# A nanobody against H-NS/StpA-binding protein 2

An arginine projected from a helix of the target, H-NS/StpA-binding protein 2 from Edwardsiella, and met aspartates in the CDR3 loop of the starting nanobody. The rest of the site mixed aromatic, aliphatic and charged side chains. All structures here were computed, as was every judgment of whether a change strengthened, weakened or preserved binding; nothing was measured.

Target sequence: MSTIEFLHKFRKVNNSESLEKLFDHLNYSLHDEKEIINMYRAADHRRAELVSGGQLFDLGCVPKEIWHYVV

Starting nanobody: QVQLQESGGGLVQAGGSLRLSCAASGSISSILLTGWYRQAPGKEREFVATIFRSARTIYADSVKGRFTISRDNAKNTVYLQMNSLKPEDTAVYYCAVDLGDGPSDDEDNYYWGQGTQVTVSS

Folding the sequences together gives this model.
């Protein structure tokens, strides 16, 4: 599963609590290193969207300053 | 832009240890992960280990239990502690970072260091 496919899954939820529950489930179930990396990239991207009031960004287009607020 | 400087490679006997360092400088506020990769002569580059922004780590099966990736945020430096080295670990080791500025899953979106040679003699 690619980063954009994981991002589509994460975009089905719209708050941090729901995002982290879905992230934890995927984190438990994934074993392939490449899928884990793709999932983590998508999760960080979605975290950046949520801290920006839910604004959607294309992959690679999160403003640099937003990353200061992603934990 | 980020610049990466690997160090700590060298010649070591089988069973020995080395610690590699990857020091990052430049625009480092957006590093989402740092990974180590290696390439032996005539072989494709292979994954070794990654540390994520969250500090979670993952390892290739061939190095689990022998290698440890870690990060010192104050120094913007990622380390690879390599124990119980084998001749099969001989390679050029590269660090790479994902800045989250690329649209694909590809390692081609990473920023790469120049590499450091590790040679393990029997």
């Amino acid at each position: 599963m690619s980063t954009i496919e994981f991002l589509h899954k994460f975009r089905k939820v719209n708050n941090s609590e729901s995002l982290e529950k879905l992230f934890d489930h995927l984190n438990y179930s994934l074993h392939d290193e490449k899928e884990i990396i793709n999932m983590y990239r998508a999760a960080d991207h979605r975290r950046a969207e949520l801290v920006s009031g839910g604004q959607l960004f294309d992959l690679g287009c999160v403003p640099k300053e937003i990353w200061h607020y992603v934990v | 832009q980020v610049q990466l400087q690997e160090s700590g490679g060298g010649l070591v006997q089988a069973g020995g240890s080395l610690r590699l360092s990857c020091a990052a400088s430049g625009s480092i506020s957006s590093i989402l992960l740092t990974g180590w990769y290696r390439q032996a002569p005539g072989k494709e580059r292979e994954f070794v280990a990654t540390i994520f922004r969250s500090a979670r780590t993952i390892y290739a099966d061939s190095v689990k239990g022998r290698f440890t990736i870690s990060r010192d945020n104050a120094k913007n430096t990622v380390y690879l502690q390599m124990n119980s080295l084998k001749p099969e670990d001989t390679a050029v080791y590269y660090c790479a970072v994902d800045l989250g500025d690329g649209p694909s899953d590809d390692e081609d979106n990473y920023y790469w260091g120049q590499g450091t040679q590790v040679t393990v003699s029997s």

Residues are numbered sequentially along each chain. The arginine was target R41, and it formed salt bridges with binder D98 and D105. In the binder's CDR1, S30 and L32 rested against target W67. In CDR2, F52, R56 and I58 together covered a helical surface made of target E33, I36, I37 and Y40. Each new design was built on the running best and compared with it.

## CDR1 and CDR2 on the helical face

As a result of L32Y, predicted affinity increased. The leucine had lain against target W67, whereas the tyrosine packed against target R41 and D44 and formed hydrogen bonds to D44 and the backbone of Y40. A ring tipped with a hydroxyl probably suited this polar surface because it could both cover it and bond to it. The change was carried forward.

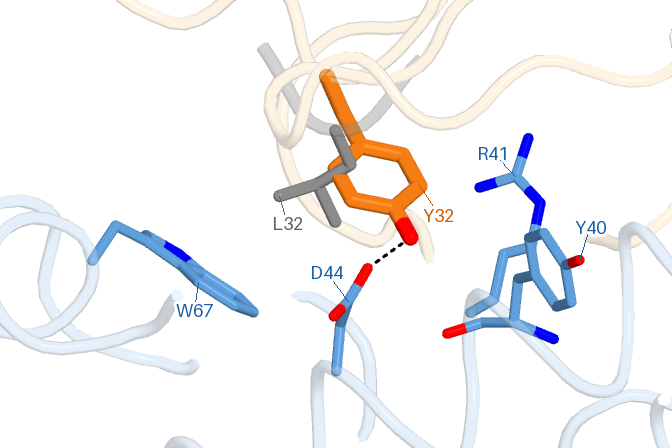
L32Y is shown with the old side chain in gray, the new one in orange, and target Y40, R41, D44 and W67 in blue. The close-ups each come from a single predicted structure, whose polar contacts are dashed; the discussion ignores those that don't recur across predictions.

F52Y seemed to hurt predicted binding badly. The CDR2 phenylalanine had been seated on target I37 and Y40, and with tyrosine there the complex could not be modelled reliably. The added hydroxyl may have lacked room or a polar partner, although no dependable contacts were available to show this. F52 stayed.

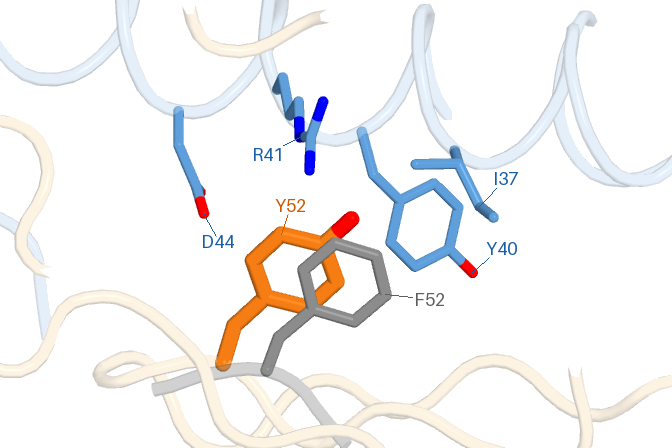
F52Y is shown beside target I37, Y40, R41 and D44.

The Y32G+Y59D design's modelled grip on the target was far looser than that of the running best. Glycine gave up the tyrosine's packing and hydrogen bonds and only grazed target D44. Binder position 59 scarcely reached target E33 as either residue, though aspartate put a like charge near it. Loss of the ring at 32 was a plausible cause, but the changes were not separated, and both were dropped.

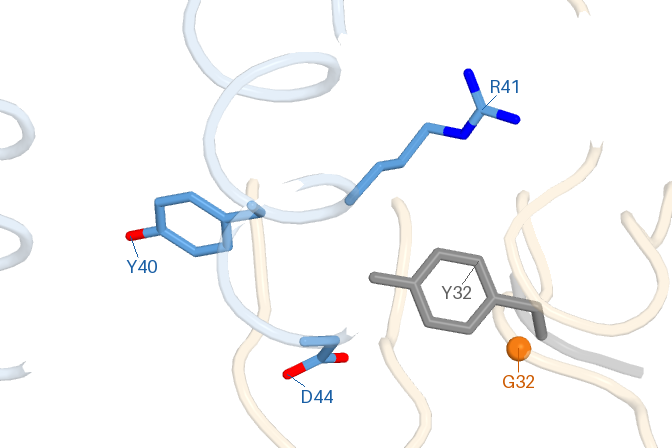
Y32G is shown with target Y40, R41 and D44.

## CDR3 and the neighbouring loops

With Y110G, computed affinity decreased. The CDR3 tyrosine had hydrogen-bonded to target R41, and glycine made no lasting contact in its place. Binder D105 also lost a backbone hydrogen bond to target K34. The tyrosine therefore seemed both to engage the arginine and to steady its own loop, and it was retained.

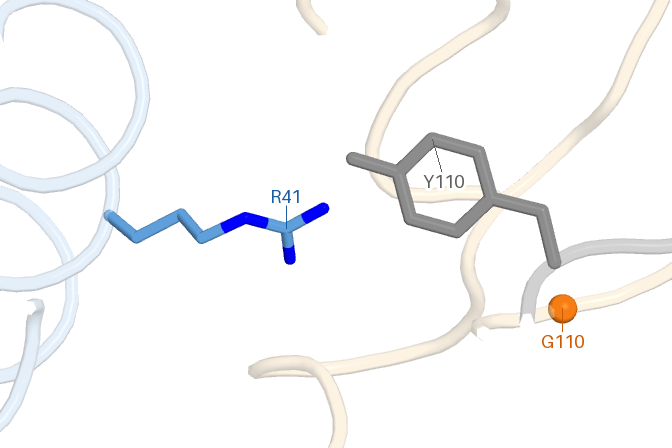
Y110G is shown next to target R41.

L33K+D101P appeared to weaken binding in the prediction. In CDR1, L33 had only brushed target I37 and R41, while lysine lay against I37 and formed a salt bridge with target E33. In CDR3, proline kept contact with target W67 but lost the aspartate's packing on target G60 and its hydrogen bond to that backbone. The nanobody also adopted a different pose, so a new salt bridge was a poor guide to the interface as a whole. Neither change was kept.

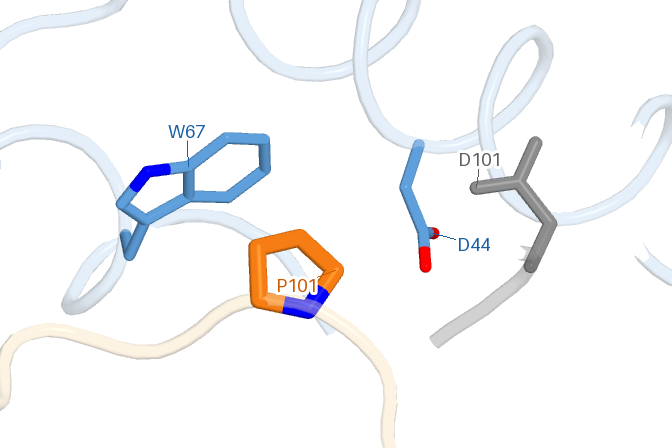
D101P is shown with target D44 and W67, the old binder laid onto the new pose.

The predicted hold of F52E+G102L was much looser than before, and no trustworthy pose emerged. Binder F52 had covered target I37 and Y40, while G102 had skimmed target R41 and G60. Burying a carboxylate against a nonpolar patch is generally costly, and replacing a loop glycine can restrict the backbone. Either could have been responsible, and the pair was discarded.

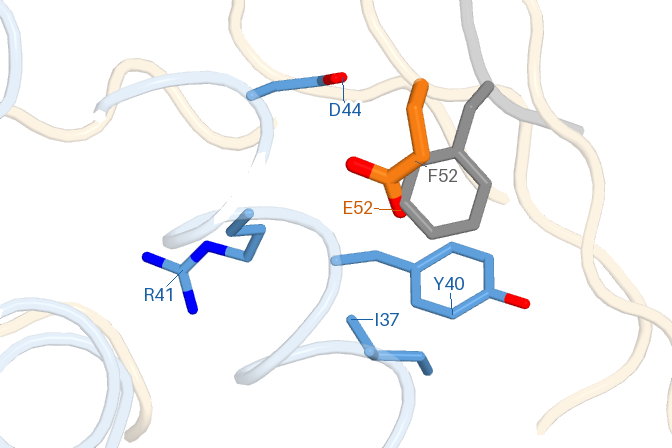
F52E is shown among target I37, Y40, R41 and D44.

## Around target Y40 and D44

Following Y32R, predicted affinity fell sharply. The arginine formed a salt bridge with target D44 and leaned on W67, but it lost the tyrosine's packing against target R41 and the hydrogen bond to the Y40 backbone. Binder I58 also came away from target I37 and Y40. Pairing charges with D44 apparently could not replace the ring, perhaps because the target's own R41 lay so close. Y32 remained.

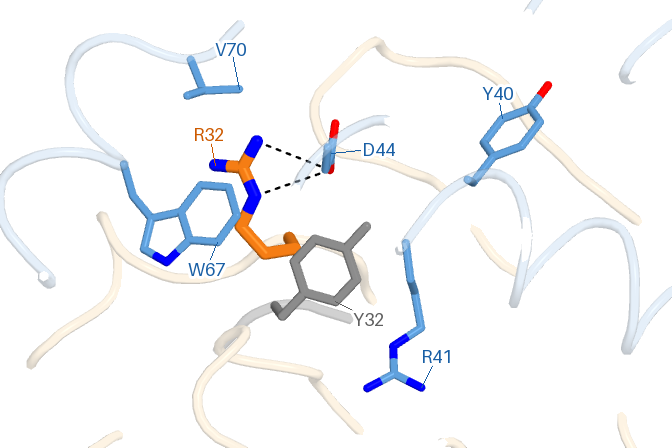
Y32R is shown with target Y40, R41, D44, W67 and V70.

F52L looked very harmful to computed binding. Leucine still met target Y40 but no longer reached I37, and the pose shifted. Binder Y32 gained contact with target W67, and binder S54 bonded to target D44, but binder I58 and P103 lost their packing on target E33 and L59, respectively. In these surroundings the smaller side chain seemed to seat CDR2 less well, and the design was set aside.

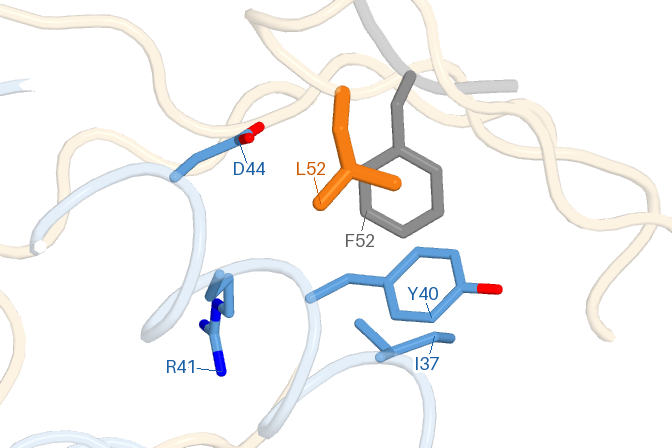
F52L is shown against target I37, Y40, R41 and D44.

The I58V design's grip was predicted to be tighter than before. Valine, shorter by one carbon, touched the same target residues as isoleucine: E33, I36, I37 and Y40. Elsewhere, binder Y32 lost its hydrogen bond to the target Y40 backbone. These contacts did not explain the gain, although a more compact branched side chain may have fitted the helix more easily. V58 joined Y32 in the running best.

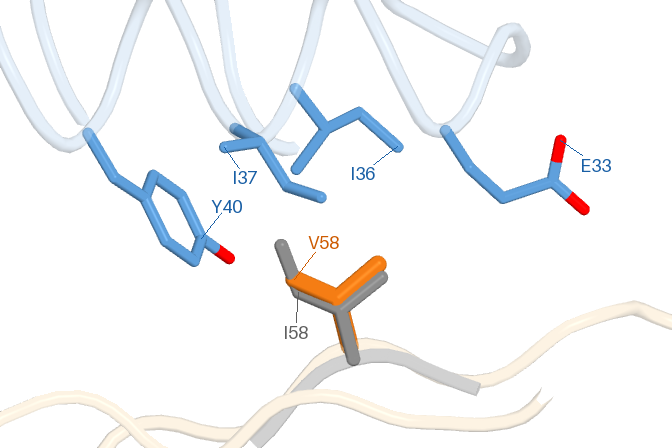
I58V is shown with target E33, I36, I37 and Y40.

As a result of F52L+R56W, modelled affinity rose. Leucine again touched target Y40 without I37. Tryptophan took over the arginine's packing on target F23 and Y40 and removed a positive charge that had sat close to target R47. CDR1 settled differently as well: binder S30 bonded to the backbone of target V62 and lay against W67, and the backbone of binder I31 bonded to that tryptophan. Binder Y32 left target D44 and now sat among R41, H45, L59, G60 and W67, while binder V58 lost touch with target I36.

F52L had fared very poorly alongside R56 and I58, so its effect probably depended on its neighbours. A broad, neutral ring at 56 may have compensated for the smaller residue at 52, but R56W was never tried alone. Both changes were carried forward.

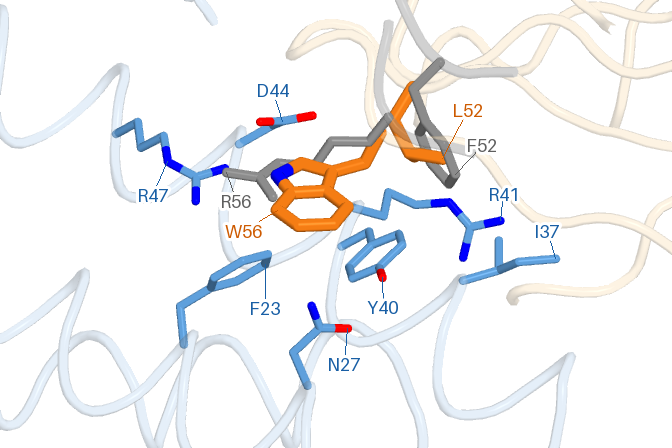
F52L+R56W is shown with target F23, N27, I37, Y40, R41, D44 and R47.

S54P seemed to damage predicted binding severely. This CDR2 serine had hydrogen-bonded to target D44 through both backbone and side chain. Proline, with neither an amide hydrogen nor a hydroxyl, made no stable contact. Binder Y32 and R53 formed new interactions with D44, but S30 and I31 let go of target V62 and W67, which suggested that the disturbance had spread to CDR1. The serine stayed.

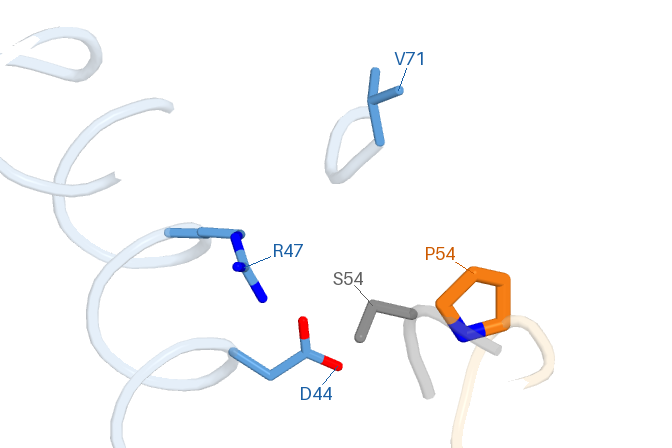
S54P is shown near target D44, R47 and V71.

The computed grip of S54G+G100L was looser than that of the running best. Glycine also forfeited the serine's bonds to target D44. In CDR3, leucine reached target W67, where G100 had hardly met target L59 and G60. The pose shifted, and binder S30 and I31 again lost V62 and W67, though S30 found target K64 and binder Y32 bonded to target Y40 and D44. The result fitted a role for serine at 54 without isolating it, and neither change was adopted.

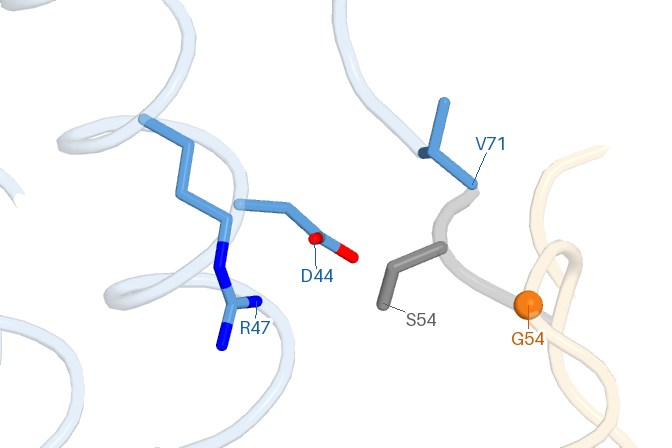
S54G is shown with target D44, R47 and V71.

## CDR1 near target H45 and W67

With Y32L+W56R, which restored two starting residues, predicted affinity dropped steeply. Binder Y32 had been hydrogen-bonded to target H45 and the G60 backbone, in addition to its broad packing, and leucine retained only the contact with W67. Arginine at 56 still lay on target F23 and Y40 but brought its charge back toward target R47. A poorly filled pocket and renewed repulsion could both have contributed. The running best was unchanged.

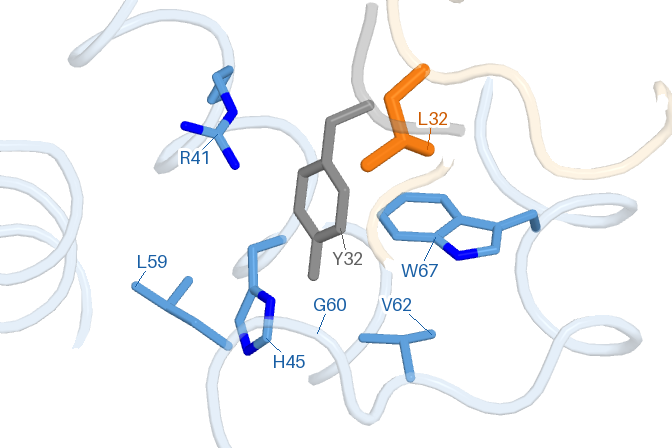
Y32L is shown with target R41, H45, L59, G60, V62 and W67.

Y32L+V58I appeared to cost a great deal of modelled binding. This time leucine rested on target R41 and D44, again without the tyrosine's hydrogen bonds. Isoleucine at 58 touched target I36 and I37 but not E33 or Y40. As in the preceding design, binder S30, I31 and R53 lost hydrogen bonds to target V62, W67 and D44, respectively. The shared losses suggested that Y32 helped position its neighbours, though neither design tested it alone. Y32 and V58 were kept.

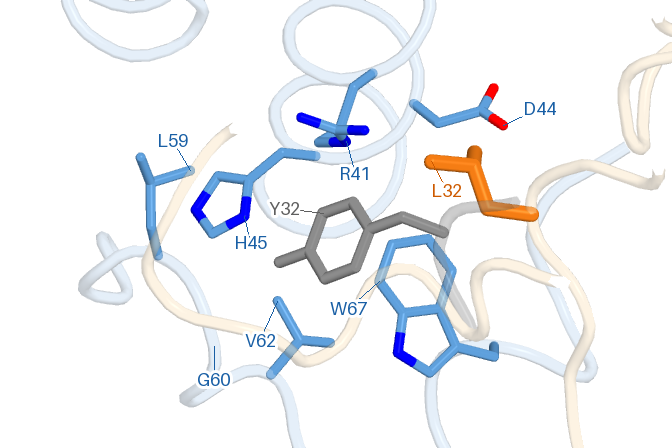
Y32L is shown among target R41, D44, H45, L59, G60, V62 and W67.

The S30R design's predicted grip was about as tight as before. Like serine, arginine bonded to the backbone of target V62 and lay against W67. It added a backbone hydrogen bond to W67, while binder R53 lost its packing on target D44. The position apparently had room for a long, charged side chain but drew no clear benefit from it, and S30 remained.

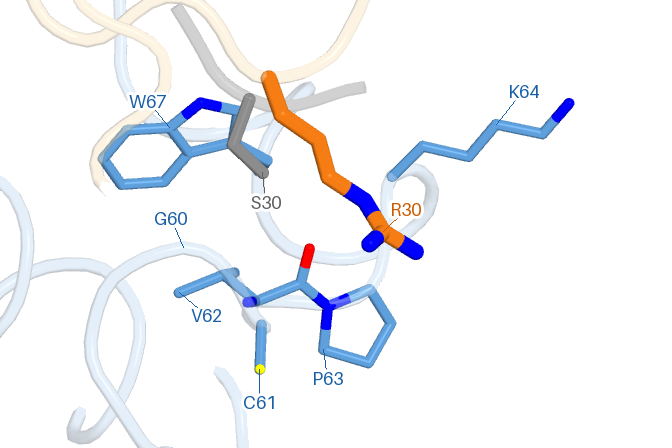
S30R is shown beside target G60, C61, V62, P63, K64 and W67.

## From target I37 across to W67

After L52Y, computed affinity decreased greatly. The leucine had rested on target Y40, and the tyrosine design could not be placed on the target with confidence. Tyrosine had now given this result as a single change in two different backgrounds, which strengthened the inference that binder position 52 could not accommodate a ring bearing a hydroxyl. L52 stayed.

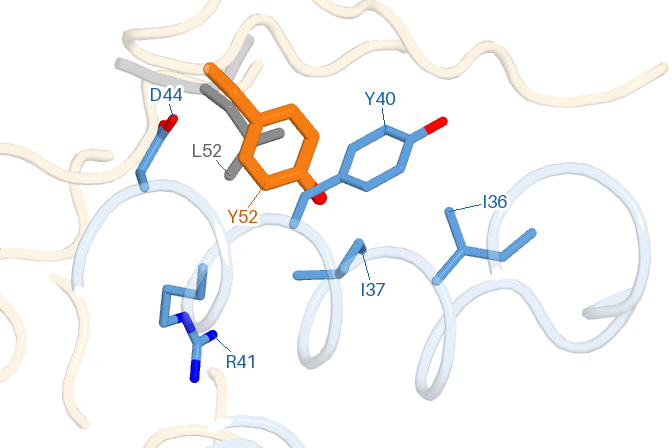
L52Y is shown with target I36, I37, Y40, R41 and D44.

V58P seemed to impair predicted binding heavily. Valine had fitted against target E33, I37 and Y40, whereas proline yielded no reliable pose. The two are similar in size, so the likelier difficulty lay in the backbone: valine favors an extended strand, which proline tends to disrupt. The change was not taken up.

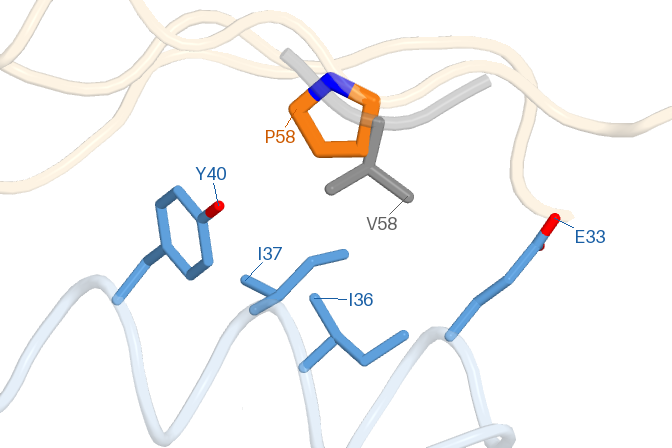
V58P is shown against target E33, I36, I37 and Y40.

The modelled hold of I28Y+L52R was far looser than before, and its pose was again uncertain. Binder I28 had only glanced off target K64, while L52 had packed against target Y40. An arginine at 52 would have brought charge to a nonpolar contact near target R41, although an effect of the new CDR1 tyrosine could not be excluded. Both changes were dropped.

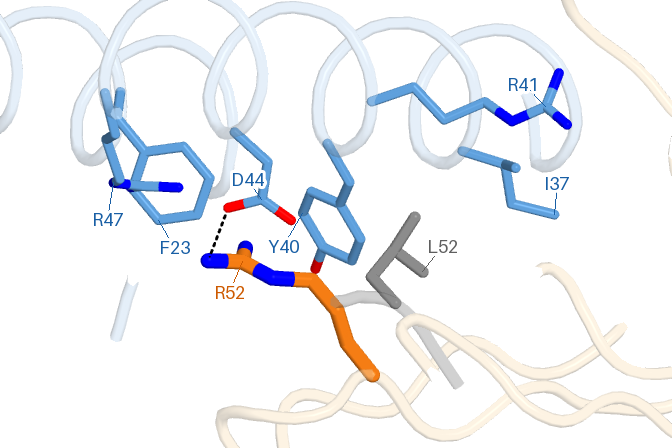
L52R is shown with target F23, I37, Y40, R41, D44 and R47.

As a result of I31F+Y32T, predicted affinity declined steeply. Phenylalanine at 31 made no persistent contact, and the backbone hydrogen bond to target W67 disappeared. Threonine at 32 touched only target R41; it carried a hydroxyl but was presumably too short to reach H45 and G60. Binder S30 also lost target V62 and W67. The effects of these adjacent changes could not be separated, and neither was kept.

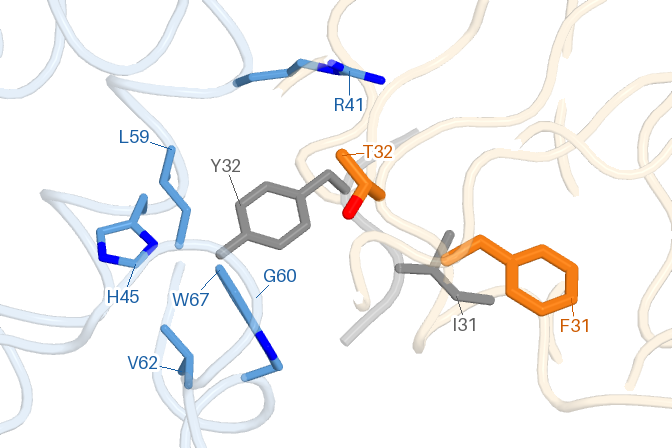
I31F+Y32T is shown with target R41, H45, L59, G60, V62 and W67.

## The interface as a whole

The best design overall carried L32Y+F52L+R56W+I58V. It was predicted to bind far better than the starting nanobody, and its interface was modelled with confidence.

Final nanobody: QVQLQESGGGLVQAGGSLRLSCAASGSISSIYLTGWYRQAPGKEREFVATILRSAWTVYADSVKGRFTISRDNAKNTVYLQMNSLKPEDTAVYYCAVDLGDGPSDDEDNYYWGQGTQVTVSS

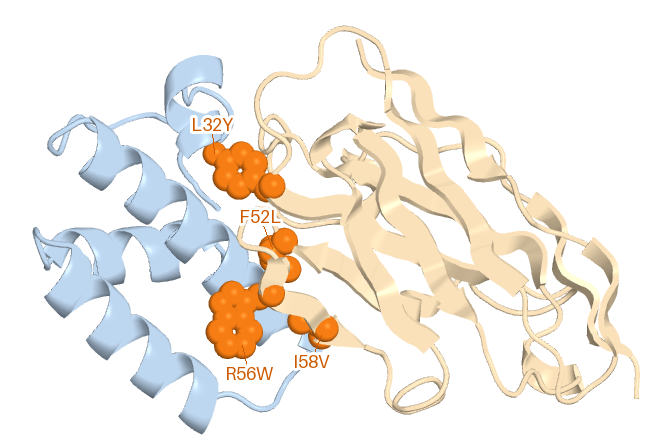
The whole final complex is shown with the target in pale blue, the binder in pale orange, and side chains that differ from the start as orange spheres.

The predictions favored tyrosine at binder position 32, with its ring among target R41, H45, L59, G60 and W67 and with hydrogen bonds to H45 and the G60 backbone. Over target F23, I37 and Y40 they favored an uncharged, hydrophobic CDR2 face: compact valine at 58, and leucine at 52 in combination with tryptophan at 56. Alongside R56 and I58, phenylalanine was preferred at 52.

Around that core, the favored design supplied polar partners. Binder R53 and S54 bonded to target D44, and R53 also reached the backbone of target W67, H68 and V70. Binder D98, D105 and Y110 engaged target R41, although of these only Y110 was varied. Binder S30 and I31 held CDR1 against target V62 and W67, with serine or arginine serving about equally at 30.

The predictions argued against tyrosine at 52, proline at 54 or 58, glycine at 110 and arginine at 32. Less directly, through paired changes, they also disfavored charge at 52, arginine at 56 near target R47, glycine at 54 and smaller residues at 32. New salt bridges did not rescue designs that disturbed the existing packing and hydrogen bonds.